Designing a nanobody against a TonB-dependent receptor-like beta-barrel

A surface that mixes acidic and basic side chains is awkward to bind, because a charge that suits one neighbour may repel the next. This site, formed by strands and loops of a TonB-dependent receptor-like beta-barrel domain-containing protein from a Verrucomicrobiota bacterium, poses that problem for a nanobody binder. All structures and binding effects here are computed, and experiments would be needed to confirm them.

Target sequence: MGTRGEYSRLQWELSLYRSWFRNELLELNDIFGNDIGTVNVPRSIHQGIEASLEVELLQGILFRKQANRPGDRLSLDQSYTLNDFHFDQDPVYGNNRIAGIPIHVYEAQLLYEGPFGFYAGPNVQCNLSRYAVDHANTFFAGAYALLGFRAGFRHNKGFSVFLDCKNLTNQRYASSIDVIADAQTAERAEIFHPGDGRAFYGGISWSW

Starting nanobody: EVQLVESGGGLVQAGGSLRLSCVASGITFGRGGQAWYRQPPGNERDWVATIRAGRTDYADSVKGRFTVSRDNAKNTLYLQMNSLEPEDTATYYCWDYRNEIWGQGTLVTVSS

Structure prediction before any mutation:
């Protein structure tokens, strides 16, 4: 179920979903991150929200529209995902959250676009809250926010160049998780995979 | 694979009309907006029209004659071209701002 639309300077999409599962197969690892198979879950519920909003904040800032050239613009593009995946009266896990699923995911980009193919702006990618790494819900991966920046130039003859800066604040975070059943007895679980620190990427392309 | 595929070009007499289409695959039109550009023979690619978030904007040379629109259900961008003039002769290209991709182009020839 959902809605999508456009009006004036706004563009949005909103989706709500709920699925009821029977006999779902979930990945399971030991405390060292080794795959030990899957567990059959009698009942589970997967529900959530997916939303996006693009807003044109300003236009004609430094370069107004001309006869055969569009003006510049500044826009804010946002997306949000809520993942509420949980067991449904499970004999072992009750109504615990299914491990390994980030709950609140947010991304945003503020983008300047000039008339000659220049673009630039900061972005952010967030997991806004901690989430469980074990199905017993006793151990958690932390929240994080990654600040980035991208700039580039695209010539209408097919030449382009860009610089992409990721994790500008050099934040430590777990980029992926090996899901386990119960972390209560695991002092030194090797299930967190660290994400990249501050990094810079660039590229040049040419189409002829 | 991400593709923009234009169609609807051809030969038309001055004063006539054509409707161009651009169908996207591998991406969804909408966010960031889309545009039409054209490249006259032997010249640079020129901006024609832009559609963003329910707003449209046009180059002065086509304003009042051309209309850009988008059918999000069909993932298709349109350019309705009326009162065509020989100066409108060009290869017309579809552009997606967010994914930064061009279509292959469709040739429009307007005879006098």
């Amino acid at each position: 179920m959902g809605t999508r639309g456009e009006y004036s300077r706004l563009q949005w999409e909103l989706s709500l979903y709920r699925s009821w599962f029977r006999n779902e197969l979930l990945e399971l690892n030991d405390i060292f991150g080794n795959d030990i198979g899957t567990v059959n879950v009698p009942r589970s519920i997967h529900q959530g929200i997916e939303a996006s909003l693009e807003v044109e904040l300003l236009q004609g800032i430094l370069f107004r529209k001309q006869a055969n050239r569009p003006g510049d613009r500044l826009s804010l593009d946002q997306s949000y995902t809520l993942n509420d995946f949980h067991f449904d009266q499970d004999p072992v896990y009750g109504n615990n959250r299914i491990a390994g699923i980030p709950i609140h995911v947010y991304e945003a980009q503020l983008l300047y676009e000039g008339p000659f193919g220049f673009y630039a702006g900061p972005n952010v990618q967030c997991n806004l809250s901690r989430y469980a790494v074990d199905h017993a819900n006793t151990f958690f991966a932390g929240a994080y926010a990654l600040l980035g920046f991208r700039a580039g130039f695209r010539h209408n003859k097919g030449f382009s160049v860009f610089l992409d800066c990721k994790n500008l604040t050099n934040q430590r975070y777990a980029s992926s998780i090996d899901v386990i059943a119960d972390a209560q007895t695991a002092e030194r679980a090797e299930i967190f995979h660290p994400g990249d620190g501050r990094a810079f990427y660039g590229g040049i392309s040419w189409s002829w | 694979e991400v593709q923009l595929v234009e169609s609807g070009g051809g030969l038309v007499q001055a004063g006539g009309s054509l409707r161009l289409s651009c169908v996207a695959s591998g991406i969804t039109f909408g966010r960031g907006g889309q545009a039409w550009y054209r490249q006259p023979p032997g010249n640079e690619r020129d901006w024609v029209a832009t559609i963003r978030a329910g707003r449209t904007d046009y180059a002065d040379s086509v304003k009042g004659r051309f209309t850009v629109s988008r059918d999000n259900a069909k993932n298709t961008l349109y350019l309705q071209m009326n009162s065509l003039e020989p100066e409108d002769t060009a290869t017309y290209y579809c552009w997606d701002y967010r994914n930064e991709i061009w279509g292959q182009g469709t040739l429009v020839t307007v005879s006098s």

Numbering runs sequentially along each chain, without an antibody scheme. Every substitution is in the binder, and each mutant is compared with the parent sequence, the best design so far.

Q: Would the binder be predicted to bind better or worse after G32S, A53H and Y58D?

A: Worse. In the parent sequence, the backbones of Gly32 and Tyr58 hydrogen-bond to target Glu54 and Lys65, respectively, while Ala53 skims the target from Glu6 to Gln11. Larger side chains at 32 and 53 may crowd the interface, but the mutant has no reliable placement to inspect.

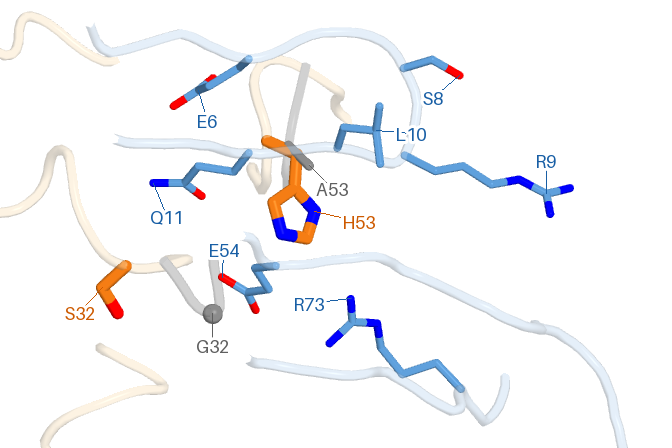
A53H and G32S near target Arg9, Gln11 and Glu54, with old side chains gray, new ones orange and target residues blue. The close-ups each come from a single predicted structure, whose polar contacts are dashed; the text follows the consensus of the predictions, so the two can differ.

Q: Are F29W and R31N expected to undermine what the parent sequence does well?

A: Yes, severely. In CDR1, Phe29 only grazes target Arg4, but Arg31 forms a salt bridge with target Asp77. Short, neutral asparagine cannot replace that charge pair. This is a plausible cause, though two residues change and the complex is too uncertain to examine.

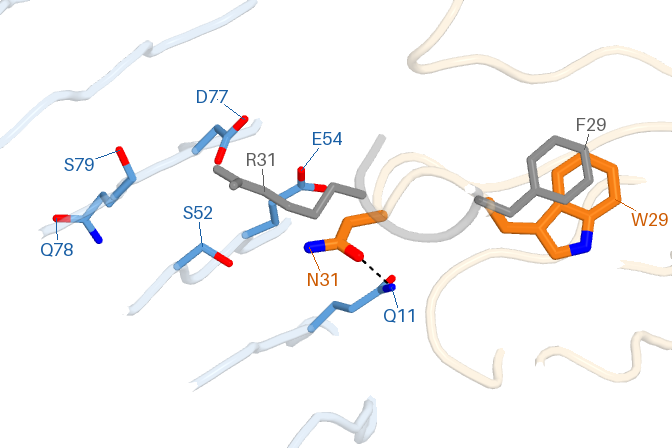
R31N and F29W beside target Gln11, Glu54 and Asp77.

Q: Is the mutant with F29I, G30S and Y58K a predicted upgrade?

A: No, it's a downgrade. Binder Gly30 and Tyr58 use their backbones to hydrogen-bond to target Gln11 and Lys65, and Phe29 contributes little contact. A lysine at 58 might be repelled by Lys65, but no dependable arrangement emerges to check this.

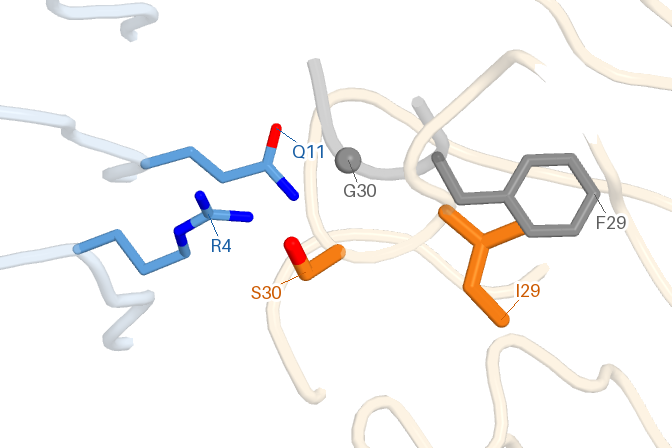
G30S and F29I near target Arg4 and Gln11.

Q: Should predicted binding be better or worse after R55T and E100R?

A: Neither, it should be similar. Binder Thr55 gives up arginine's salt bridge with target Glu56 and hydrogen bond to Gln59. In CDR3, Glu100 rests against target Arg154, whereas Arg100 lies against target Tyr119 and hydrogen-bonds to Arg154 through its backbone. Framework contacts with target Asn156 and Lys157 also go. Gains and losses seem to cancel, and the parent sequence stays.

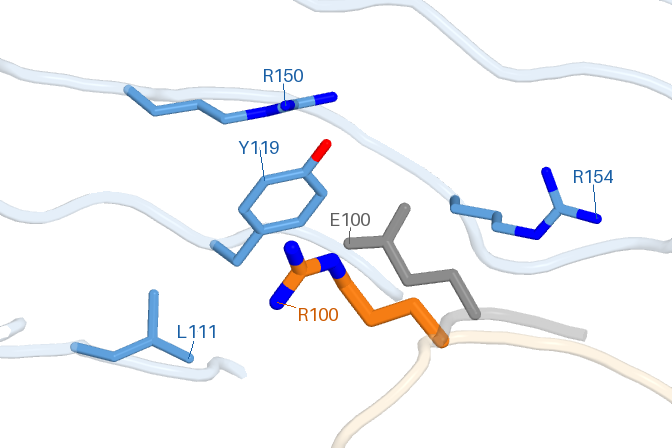
E100R among target Leu111, Tyr119, Arg150 and Arg154.

Q: Do G54A, R55T and E100R together undermine the parent sequence's predicted binding?

A: No, they build on it. Binder Gly54 offers a backbone hydrogen bond to target Glu6, while Ala54 nestles against target Glu6, Tyr7 and Ser8 and bonds backbone to backbone with Ser8. Binder Thr55 now touches Ser8, and Arg100 again meets target Tyr119. Only G54A separates this mutant from the previous one, so it earns the credit in this background, probably because its methyl group helps seat CDR2. All three substitutions enter the parent sequence.

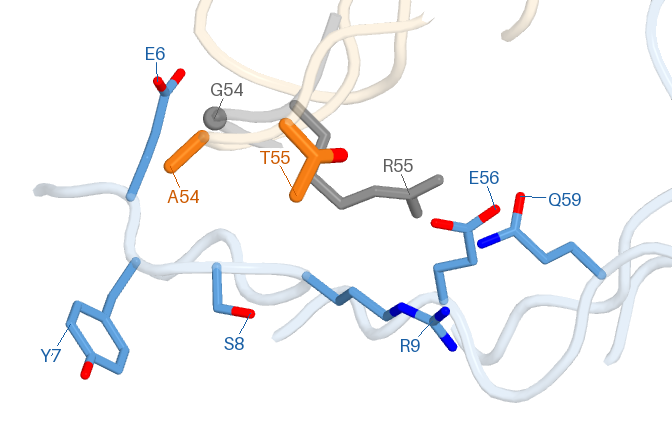
G54A and R55T with target Glu6, Tyr7, Ser8 and Glu56.

Q: Are G30L and R52N an upgrade for modelled binding?

A: No, they're a downgrade. Binder Leu30 keeps the backbone bond to target Gln11 and adds contact with Arg4 and Glu13. In CDR2, Arg52 lies against target Arg73 despite their like charges and pairs with target Glu113; Asn52 instead hydrogen-bonds to target Glu56 and Arg73. The lost salt bridge may outweigh the additions.

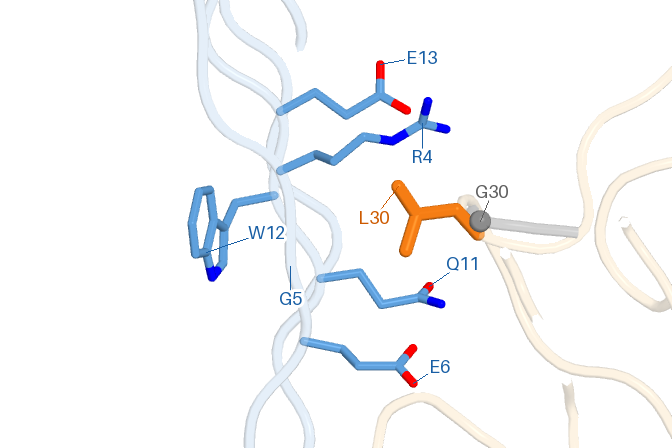
G30L near target Arg4, Gln11 and Glu13.

Q: Would R31Y, A53P and R98I make predicted binding better or worse?

A: Much worse, with no credible bound arrangement. Binder Arg31 and Arg98 both pair with target Asp77, and Arg98 also reaches target Glu54, so this acidic patch loses two positive partners. Proline may also distort CDR2 where Ala53 fits against target Arg9, Leu10 and Gln11.

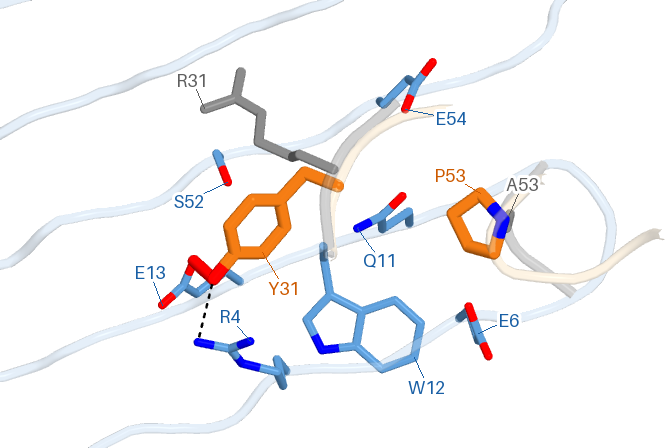
R31Y and A53P near target Glu6, Gln11 and Glu54.

Q: Are A53P and R100T predicted to undermine the parent sequence?

A: Yes, badly, even with the partners of target Asp77 retained. Proline removes a backbone NH and restricts the loop beside target Arg9 to Gln11, while threonine lacks the reach of binder Arg100 toward target Tyr119. Either could matter, and the mutant cannot be positioned reliably.

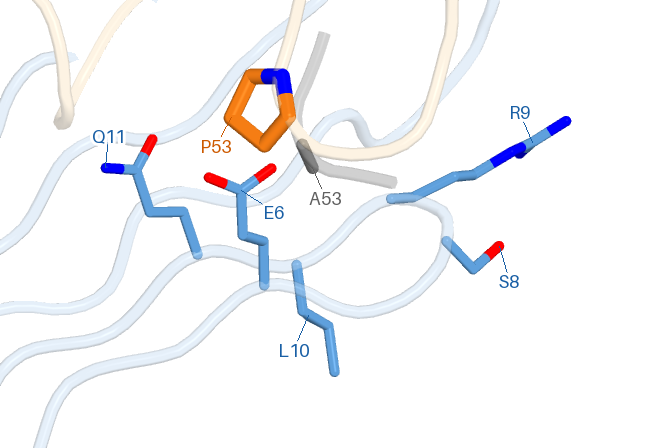
A53P beside target Arg9, Leu10 and Gln11.

Q: Is the combination of R31S, T50E and A54H an expected upgrade?

A: No, it's a steep downgrade. Serine removes the charge that pairs with target Asp77, and histidine puts a ring where binder Ala54 sits closely against target Glu6 to Ser8. Binder Thr50 has no consistent contact to lose. The new contacts are too uncertain to apportion blame.

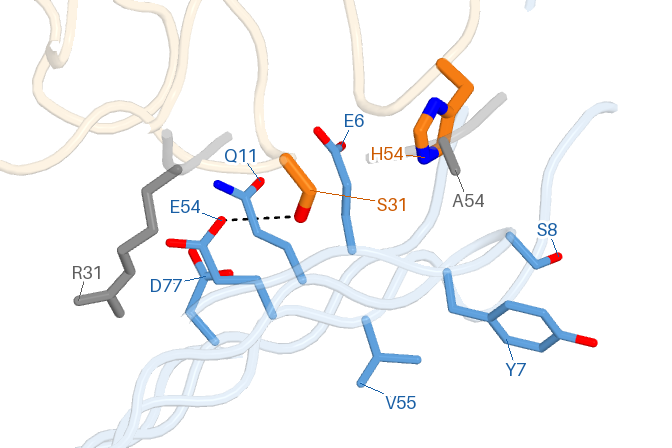
A54H and R31S near target Glu6, Ser8, Glu54 and Asp77.

Q: Is the binder expected to bind better or worse after R52Y, A54N and R100I?

A: Worse. Binder Tyr52 hydrogen-bonds to target Glu54 and touches Glu56, but the bridge to Glu113 is gone. Binder Asn54 keeps the backbone bond to target Ser8 without alanine's packing, while Ile100 still contacts target Tyr119 and Arg154. The CDR2 losses are the likelier cause.

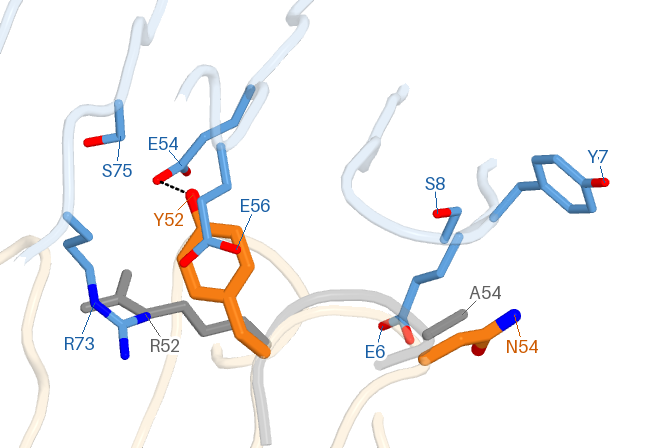
R52Y and A54N with target Ser8, Glu54, Glu56 and Arg73.

Q: Do R31Q, G32S and A54N undermine the computed interaction?

A: Yes, heavily, and no clear placement results. Glutamine has much of arginine's length but no charge to offer target Asp77. Serine may disturb binder Gly32's backbone bonds to target Gln11 and Glu54, and asparagine may fit poorly beside target Ser8.

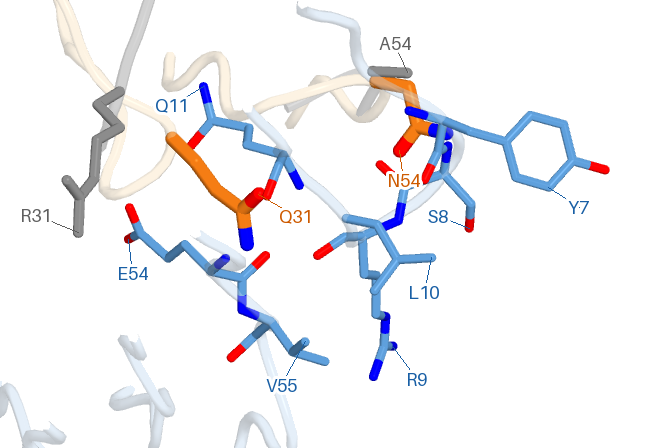
R31Q and A54N, laid onto the parent sequence's pose, near target Ser8, Gln11 and Glu54.

Q: Are W95L and Y97E a predicted upgrade over the parent sequence?

A: No, they're a sideways move, and neither is kept. Binder Trp95 leans on target Arg154, but Leu95 finds no lasting partner. Binder Glu97 forms a salt bridge with target Arg73, where Tyr97 merely brushes target Glu113. That gain may offset the lost packing, including binder Asp60's contact with target Ala67.

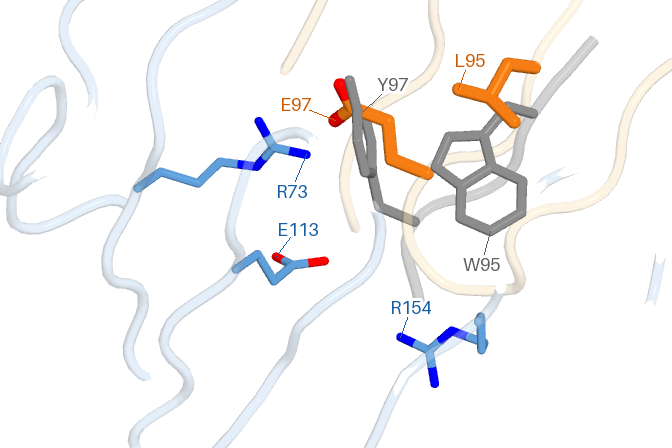
Y97E and W95L with target Arg73, Glu113 and Arg154.

Q: Would modelled binding be better or worse after F29L and W95D?

A: Better. Binder Asp95 replaces tryptophan's packing against target Arg154 with a salt bridge. Binder Leu29 makes no regular contact, much like the phenylalanine before it, but nearby Arg31 gains a bridge to target Glu54 as Arg98 loses one. The Asp95 charge pair is an appealing explanation, although neither substitution is tested alone. Both join the parent sequence.

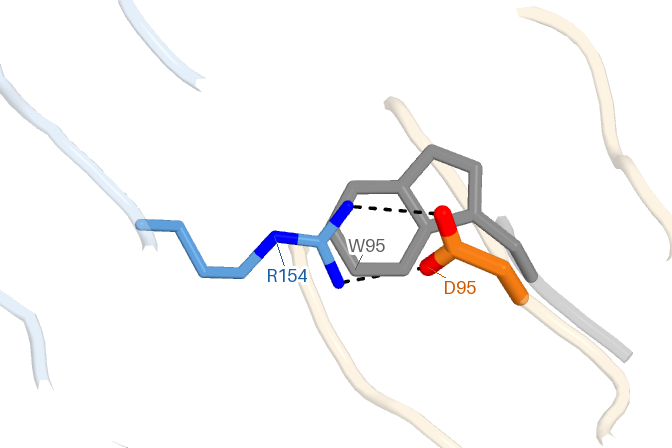
W95D beside target Arg154.

Q: Are R52D and A53N expected to undermine this parent sequence?

A: Yes, greatly. Binder Asp52 pairs with target Arg73, but abandons Glu113 and sits close to the acidic target Glu54 and Glu56. Binder Asn53 adds hydrogen bonds to target Arg9 and Glu54, while Arg31 loses its bridge to that glutamate. Relieving one repulsion seems to create worse ones.

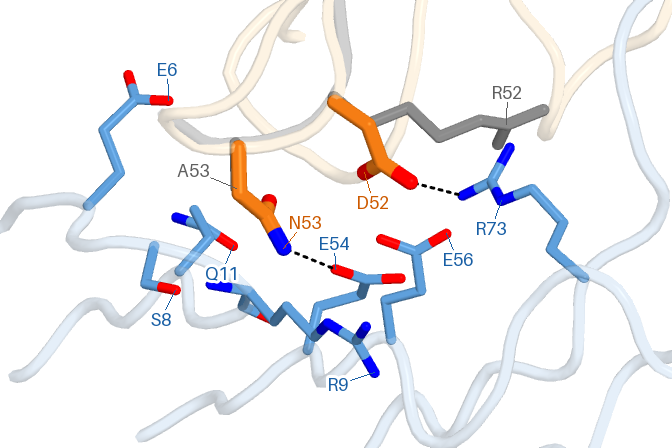
A53N and R52D among target Arg9, Glu54, Glu56 and Arg73.

Q: Do R52Y, A54L and A59F amount to an upgrade in predicted binding?

A: No, a downgrade. Binder Tyr52 again trades target Glu113 for Glu54 and Glu56. Binder Leu54 preserves alanine's contacts, and Phe59 settles against target Ala67 and Asn68, while neighbouring binder Asp60 loses its backbone bond to Ala67. The extra packing apparently fails to repay the lost polar interactions.

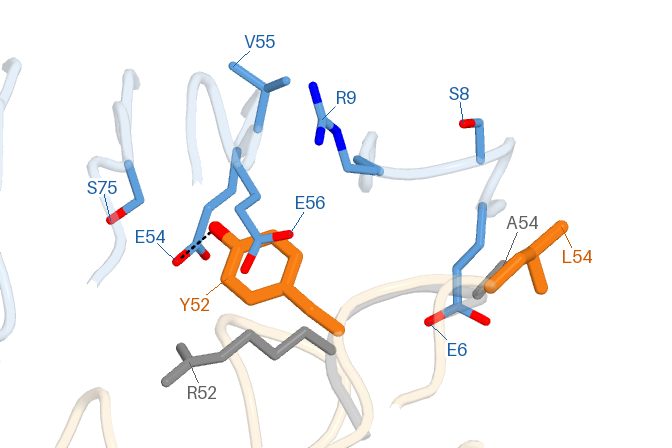
R52Y and A54L with target Glu6, Ser8, Glu54 and Glu56.

Q: Should A54D, Y58L and Y97E leave predicted binding better or worse?

A: Far worse. Binder Asp54 still meets target Tyr7 and Ser8 but no longer packs against Glu6, and Leu58 retains the backbone bond to target Lys65. Binder Glu97 bridges to target Arg73 while crowding the like charge of Glu113, which loses its pairing with binder Arg52. Glu97 also appears in an earlier mutant that holds level, so it may not be the whole cause.

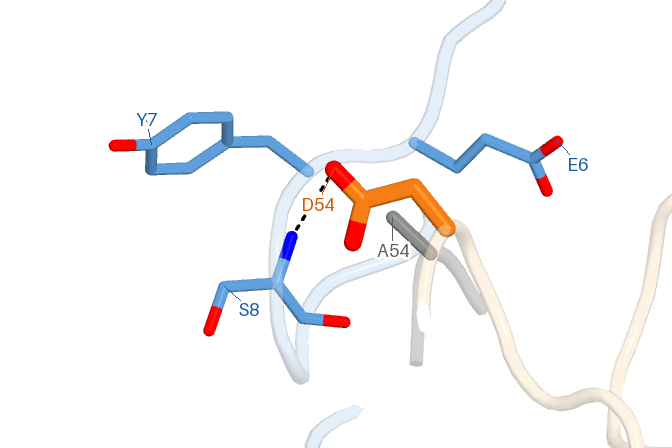
A54D beside target Glu6, Tyr7 and Ser8.

Q: Do R52I and Y97V undermine the binding modelled for the parent sequence?

A: Yes, sharply. Binder Ile52 still touches target Arg73 but cannot pair with Glu113, and Val97, like tyrosine, hardly contacts the target. This points toward the Arg52 salt bridge, though valine could also alter the shape of CDR3.

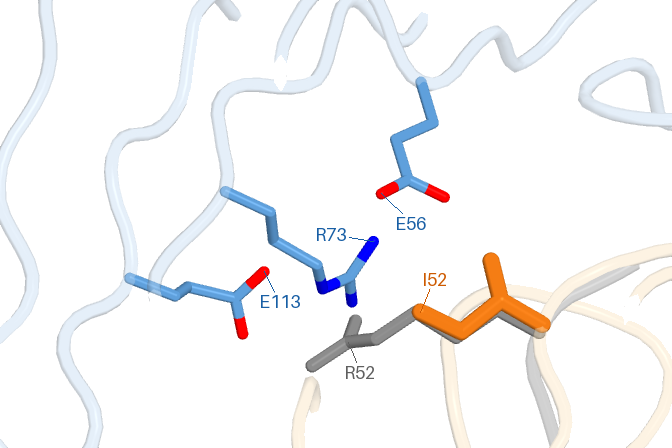
R52I with target Glu56, Arg73 and Glu113.

Q: Is the mutant with Y58F and R100F an expected upgrade?

A: No, it's a downgrade. Binder Phe58 keeps the backbone bond to target Lys65. Binder Phe100 covers target Tyr119 and Arg154 as arginine does, without a like charge near target Arg150. Binder Arg45 and Trp102 lose packing against target Asn156 and Arg154, respectively, but the contacts at the substituted positions do not explain the decline.

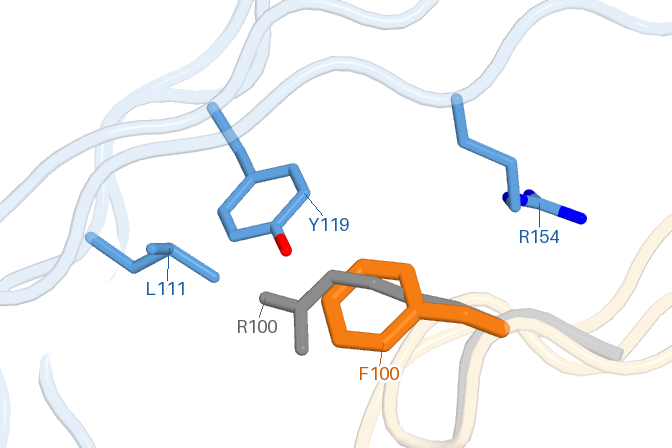
R100F with target Leu111, Tyr119 and Arg154.

The best design overall carries F29L, G54A, R55T, W95D and E100R. It is predicted to bind far better than the starting nanobody, with moderate confidence in the modelled interface.

Final sequence: EVQLVESGGGLVQAGGSLRLSCVASGITLGRGGQAWYRQPPGNERDWVATIRAATTDYADSVKGRFTVSRDNAKNTLYLQMNSLEPEDTATYYCDDYRNRIWGQGTLVTVSS

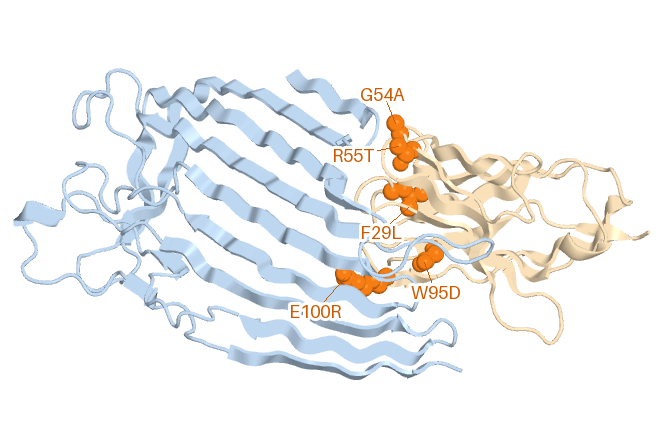
The whole final complex, with the target pale blue, the binder pale orange and side chains that differ from the start as orange spheres.

For this target, the predictions favor charges matched patch by patch. They support binder arginines at 31 and 98 facing target Asp77, arginine at 52 reaching target Glu113, and aspartate at 95 opposite target Arg154. Every mutant replacing Arg31 or Arg52 fares worse, though always alongside other substitutions.

They also favor small binder residues along target Glu6 to Gln11, with alanine at 53 and especially 54, and arginine at 100 against target Tyr119. Throughout the improvements, binder Trp47 and Asp60 are retained, meeting the target loop around Lys65, as is Arg70, paired with target Glu6. The choices to avoid appear to be neutral residues at 31, a neutral or acidic residue at 52, proline at 53, and bulk or negative charge at 54.